Side-chain substitutions in a minibinder against a Crp/Fnr family transcriptional regulator

The surface this binder covers has two main parts. One is a patch of phenylalanines and leucines on the target's N-terminal helices and the loop that follows. The other is a helical face further along the chain, where aliphatic side chains mix with serine, threonine and lysine. The target is a Crp/Fnr family transcriptional regulator from Gammaproteobacteria, or possibly one domain of it.

Target sequence: MDDERKKVLLETLEKLSPTDQSAVASFAEFLLGREPGFSFPAQGSTDPVRDEPVEIPEPEHIQAPENERVVAALKRLSKTYPMLGKNKMLGVTSDLMTQHVLHGREASEVIAELERVFQEAYETLKQDSD

The binder has 77 residues in three helices. Helix 1 touches both parts of the surface, helix 2 lies against the N-terminal region, and helix 3 meets the second face.

Starting binder sequence: SAWLLRQLQRATVQVFILKFLAEPGDDYEKTFRRSEKVVKAMVAARRIVLPELGLSDKEWDRIERRQVRQLRLLYNN

In silico complex, binder last:
């Protein structure tokens, strides 16, 4: 490994927050292990010891505006379904954003799919807690 | 390989989503700049971790610029 390149990387990392440094380290570890797909790790503990059922809040209804952009829909749906972890949804939401931005899928179609995926994830979460 | 470049693309989109959702309000430029730093660090780490690709400095600069351009496109949609 080139010492000059290591020095540049360390200087770059020093400018990042501790959370972002951890994310870059996780990406590097993923590359060494060659796992099937990369996903950022969850921040902090997301697997509490469960002696009793966790109450799941109801979704908050938020009306979608006319001609909504996909990024706005993503933020709205995150607010509608706060019980769904951002890291849990990360794979599917990143795939849908890619379909829109890189493959030209219509915004309305991607937003409809985002809404369906969030709703289905909520229904699954609710069923597993019963 | 195509798999490795696809993983950089995947990581770029995920950085965007996490940073975009964490930012209160609609300060897209601030969020873009924070995301850009992480993406550049990931390209640098990729270069160091898997040096067997044998790419030149110019080729790595091109890879970095591609990921940053992709990140900007995410904010425009």

All structures and binding outcomes here are computed predictions, not measurements. Each step makes one substitution in the running best, which at first is the starting binder. Target residues are always labelled as such, and all others belong to the binder.

Step 1. Tyr75→Ala removes an aromatic ring from helix 3, at a residue whose only contact is a backbone hydrogen bond to target Arg69. If you make this substitution, predicted binding goes up sharply, and the variant becomes the running best. Ala75 keeps the backbone bond. Elsewhere, Gln14, Asp26 and Tyr28 gain contacts with target Ser94, Lys75 and Arg69 respectively, while Ile17 and Leu21 lose some packing. Removing the ring may let the whole binder settle differently.

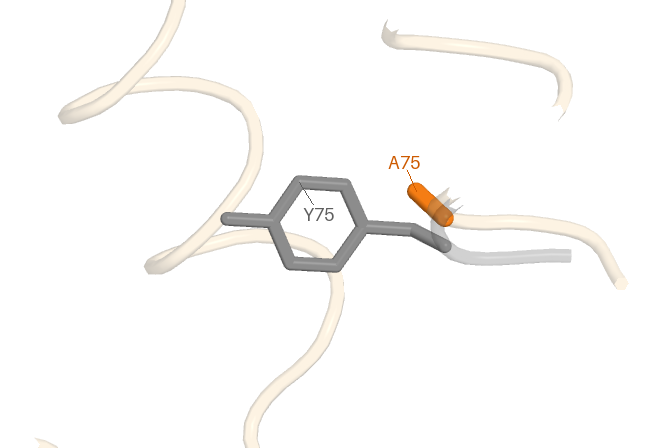
Tyr75→Ala, with the old side chain gray and the new one orange; target residues, blue in close-ups, are too distant to appear here. Only one of the repeated predictions is pictured each time, with dashes for its possible hydrogen bonds; only those that persist from model to model count as bonds in the text.

Step 2. Ala22→Asp adds a negative charge to helix 1, where alanine has no steady contact with the target. The computed consequence for complex formation is no real difference, so alanine stays. Asp22 only grazes target Lys86, probably too loosely for the opposite charges to matter.

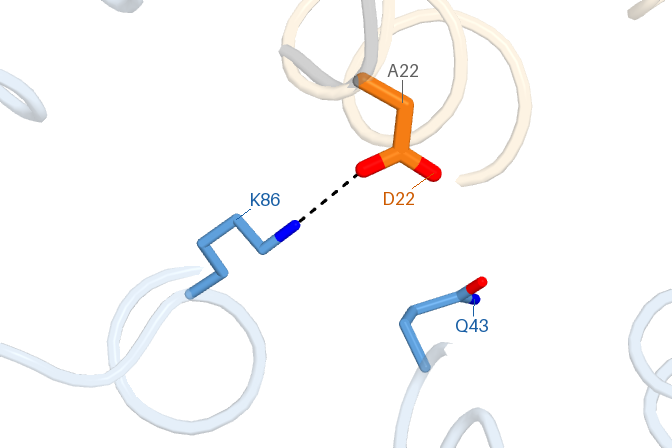
Ala22→Asp with target Gln43 and Lys86.

Step 3. Gln70→Ile replaces a polar helix 3 residue that rests against target Leu102. Once isoleucine is in place, the binder is predicted to bind more tightly, and the substitution is carried forward. Ile70 hardly reaches target Leu102, so the contacts do not explain the gain.

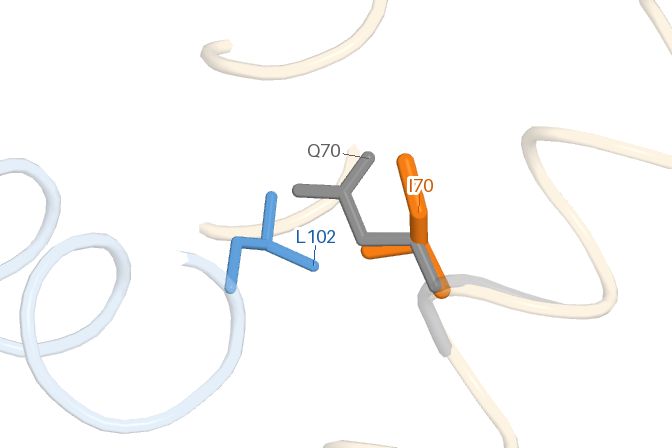
Gln70→Ile with target Leu102.

Step 4. Gln7→Leu alters a helix 1 residue that lies against target Phe27 and Phe30 and hydrogen-bonds to the backbone of target Phe38. What it produces in the model is essentially unaltered binding, and it is set aside. Leu7 keeps both aromatic contacts without the bond, so its greater hydrophobicity may offset that loss.

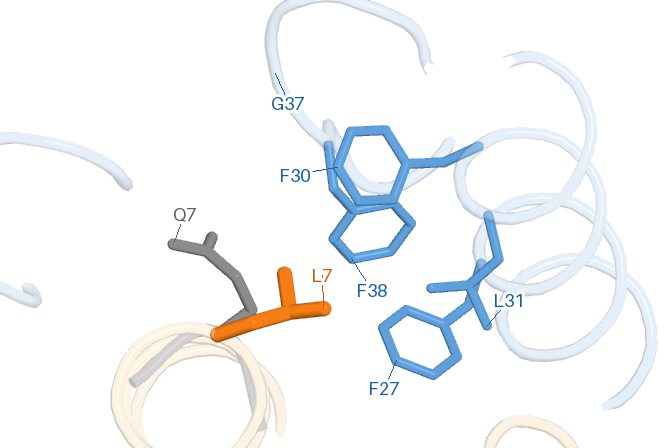
Gln7→Leu with target Phe27, Phe30 and Phe38.

Step 5. Val13→Gln puts a longer, polar side chain on helix 1, where valine sits against target Ser94 and Met97. With it, the binder is expected to rank below the running best, so valine stays. Gln13 hydrogen-bonds to target Thr98 but gives up valine's packing, and Gln14 stops packing against target Ser94. The site seems to prefer a compact, nonpolar residue.

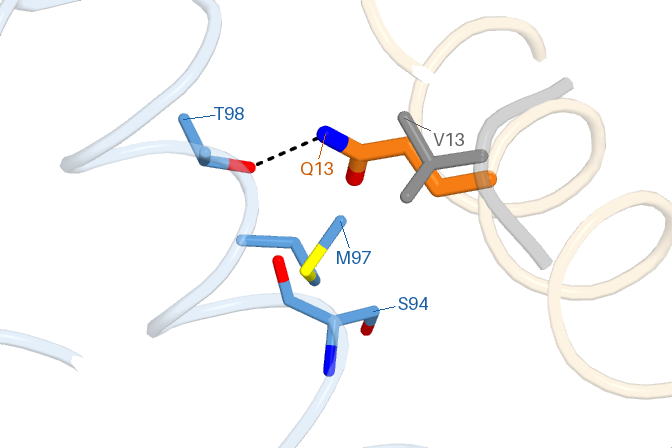
Val13→Gln with target Ser94, Met97 and Thr98.

Step 6. Asp26→Gln neutralizes a loop residue that forms a salt bridge with target Lys75. If you make this change, predicted binding stays put, and the running best stands. Gln26 merely brushes target Ala72 and Lys75. The bridge apparently adds little, as is common for charge pairs that compete with water.

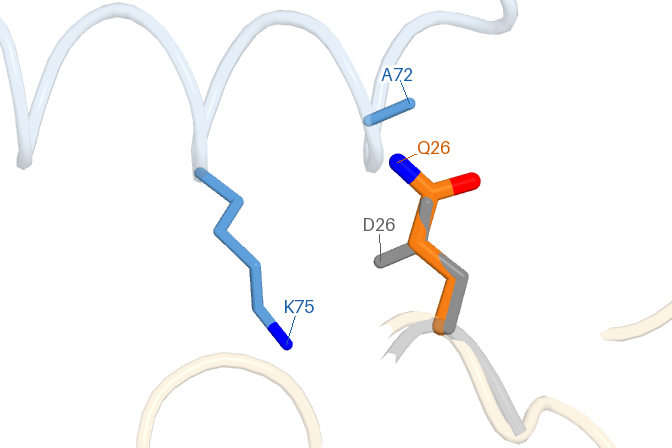
Asp26→Gln with target Ala72 and Lys75.

Step 7. Met42→Phe introduces a ring on helix 2, where methionine contacts target Val24 and Phe27. The modelled effect on complex formation is negligible, and methionine is retained. Phe42 additionally reaches target Ala23, Phe38 and Phe40, but Gln7 and Gln14 each lose a hydrogen bond to the target's loop backbone. The gains and losses may cancel.

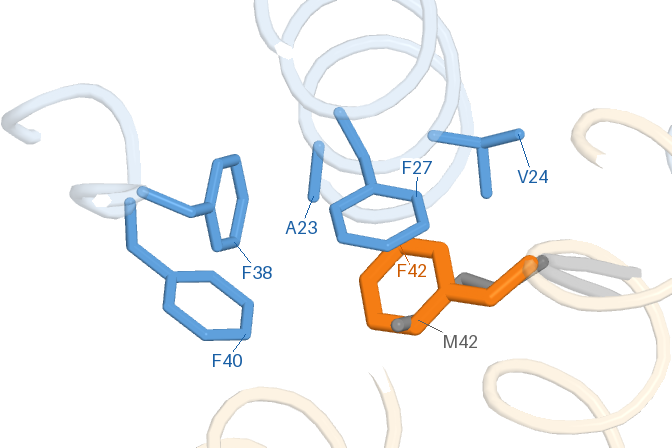
Met42→Phe with target Ala23, Val24, Phe27, Phe38 and Phe40.

Step 8. Gln14→Leu replaces a helix 1 amide that hydrogen-bonds to target Ser94 and the backbone of target Phe38 and Phe40, while packing against target Ser39, Phe40, Leu90 and Ser94. Once leucine is there, the binder is predicted to bind far more loosely, so glutamine stays. Leu14 touches only target Leu90 and Ser94, and Trp3 loses its packing against target Phe30, Leu31 and Arg34. The shorter, branched side chain seems unable to reach the target loop, which may unseat the start of helix 1.

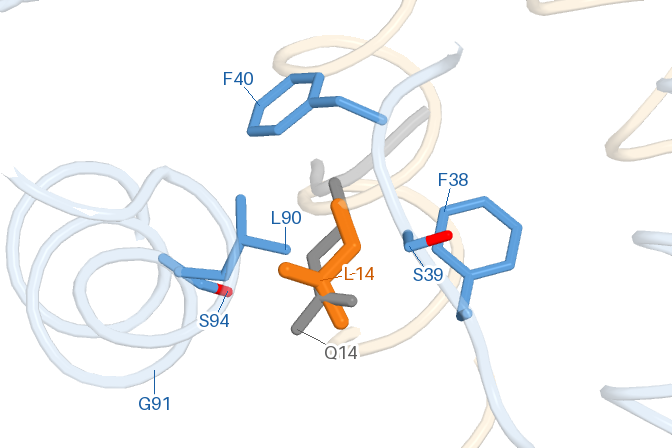
Gln14→Leu with target Phe38, Ser39, Phe40, Leu90 and Ser94.

Step 9. Ile17→Trp enlarges a helix 1 residue that sits among target Leu74, Leu90 and Ser94. What this produces is weaker predicted binding, and it is dropped. Trp17 keeps both leucine contacts and trades target Ser94 for target Lys75 and Met97, while Leu73 parts from target Val101. The bulky indole may wedge the surfaces apart.

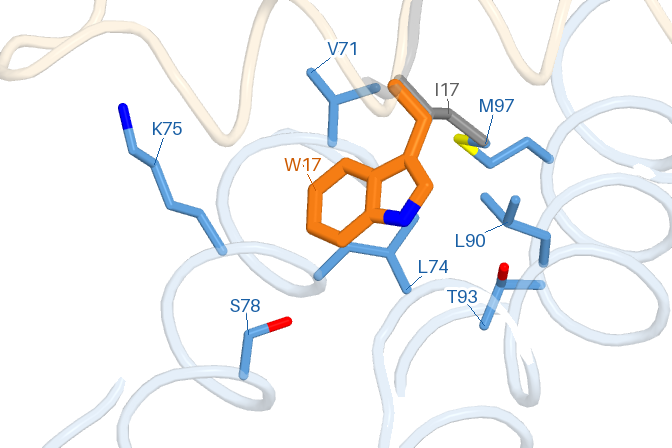
Ile17→Trp with target Leu74, Lys75, Leu90 and Met97.

Step 10. Phe16→Tyr adds a hydroxyl to a helix 1 ring that leans on target Val71. With it, the binder is predicted to rank alongside the running best, which stays as it is. Tyr16 makes the same contact, suggesting that either ring serves.

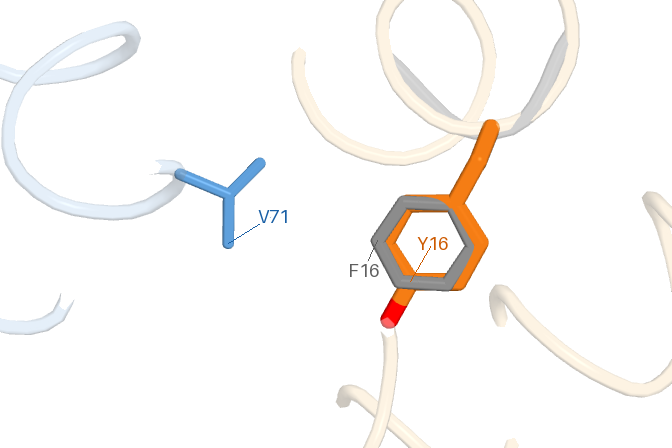
Phe16→Tyr with target Val71.

Step 11. Arg46→Ala shortens a charged helix 2 residue lying against target Leu31. If you make this substitution, computed binding goes up, and the variant becomes the running best. Ala46 scarcely touches target Leu31, which Val49 now contacts. Trp3 leaves target Arg34, and Gln7 and Gln14 lose hydrogen bonds to the target's loop backbone. Clearing a large, charged group from a hydrophobic patch may outweigh those losses.

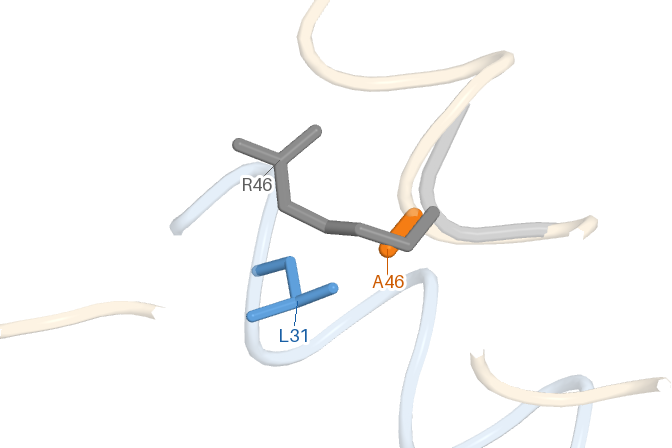
Arg46→Ala with target Leu31.

Step 12. Ile48→Arg places a charge on helix 2, where isoleucine meets target Met1, Arg5 and Leu9. The predicted consequence for the complex is little change, so isoleucine remains. Arg48 forms a salt bridge with target Asp2 and lies along target Arg5, Lys6 and Leu9. The neighbouring positive charges may offset the bridge.

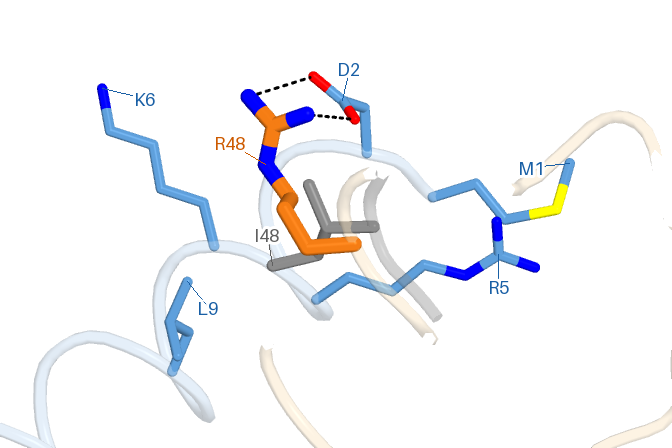
Ile48→Arg with target Met1, Asp2, Arg5, Lys6 and Leu9.

Step 13. Gln14→Met changes a glutamine that now contacts target Phe40, Leu90 and Ser94, hydrogen-bonding to the last. Once methionine is in place, the binder is expected to bind about as before, and glutamine is kept. Met14 loses the serine but still spans target Phe40 and Leu90. The contrast with leucine suggests that reach matters more than polarity, although the two are tested in different backgrounds.

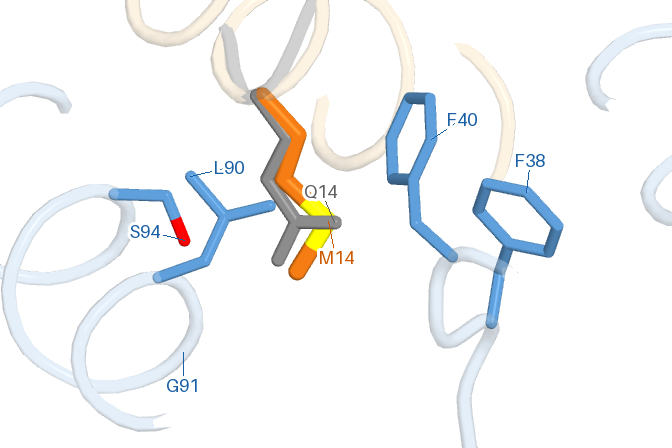
Gln14→Met with target Phe38, Phe40, Leu90 and Ser94.

Step 14. Leu21→Met puts a more flexible chain near the end of helix 1, where leucine touches target Lys75 and Lys86. What it produces is much the same modelled binding, and it is not carried forward. Met21 contacts target Leu74 and Lys75, apparently an even trade. New contacts elsewhere, including a salt bridge from Glu52 to target Arg34, bring no evident benefit.

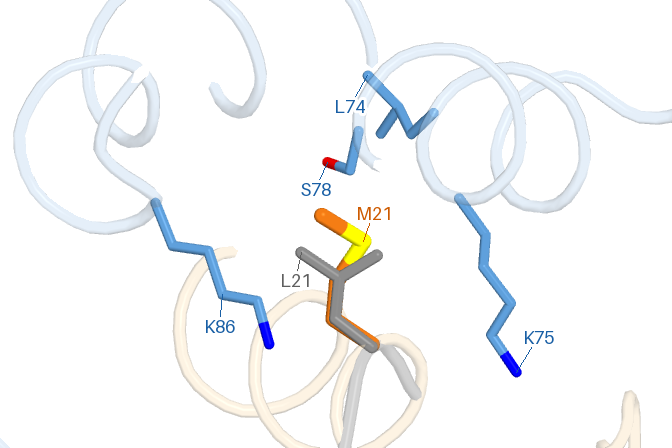
Leu21→Met with target Leu74, Lys75, Ser78 and Lys86.

Step 15. Leu21→Glu swaps the same leucine, beside target Lys75 and Lys86, for an acid. With it, the binder ranks level with the running best in the predictions, and leucine stays. Glu21 makes only glancing contact with these lysines and target Leu74 and Ser78, so close packing here appears dispensable.

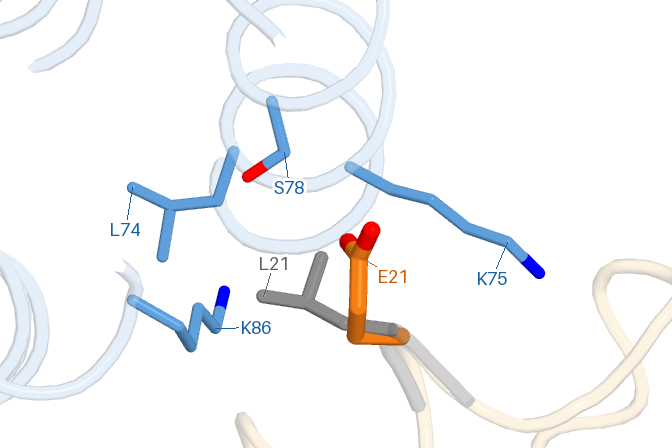
Leu21→Glu with target Leu74, Lys75, Ser78 and Lys86.

Step 16. Val13→His sets a polar ring where valine contacts target Ser94 and Met97. If you make this change, predicted binding goes down, and valine is retained. His13 keeps both contacts, reaches target Leu102 and hydrogen-bonds to target Thr98, but Gln14 loses its hold on target Ser94. As with glutamine at position 13, a larger polar residue seems to disturb its neighbour.

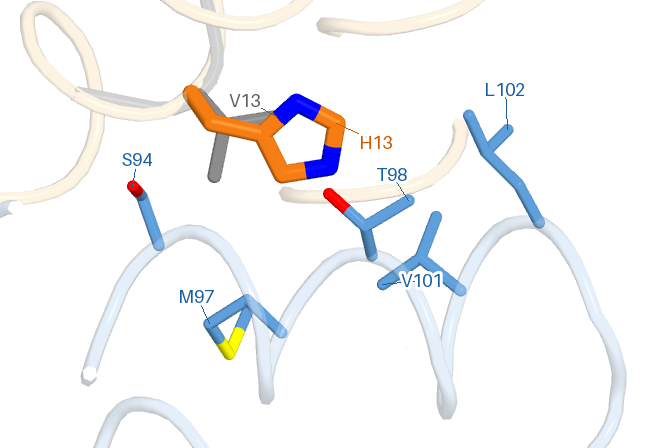
Val13→His with target Ser94, Met97, Thr98 and Leu102.

The best design overall is Arg46→Ala/Gln70→Ile/Tyr75→Ala, which is predicted to bind far better than the start.

Final binder sequence: SAWLLRQLQRATVQVFILKFLAEPGDDYEKTFRRSEKVVKAMVAAARIVLPELGLSDKEWDRIERRQVRILRLLANN

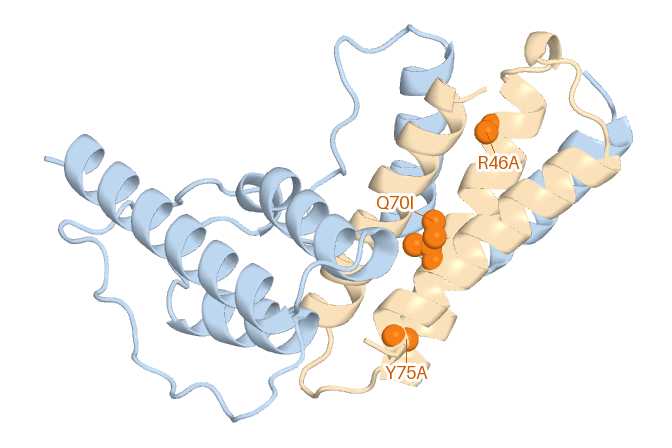
The final complex, with the target pale blue, the binder pale orange and the side chains that differ from the start as orange spheres.

Against this target, the predictions favor an interface carried by the middle of helix 1. Position 13 does best with a compact, nonpolar side chain against target Ser94 and Met97. Position 14 calls for a long, flexible one, glutamine or methionine, spanning target Phe40 and Leu90. Position 17 suits a medium aliphatic residue beside target Leu74 and Leu90. Around this core, the modelled complex places aromatic rings at positions 16 and 20 against target Val71, and a large hydrophobic residue at 42 against the phenylalanine patch.

On the other helices, the predictions favor alanine over the original large residues at positions 46 and 75, and isoleucine over glutamine at 70. They argue against larger polar residues at 13, leucine at 14 and tryptophan at 17. Adding or removing charge at positions 21, 22, 26 and 48 makes little predicted difference, so a good fit deserves more attention than an extra salt bridge or hydrogen bond.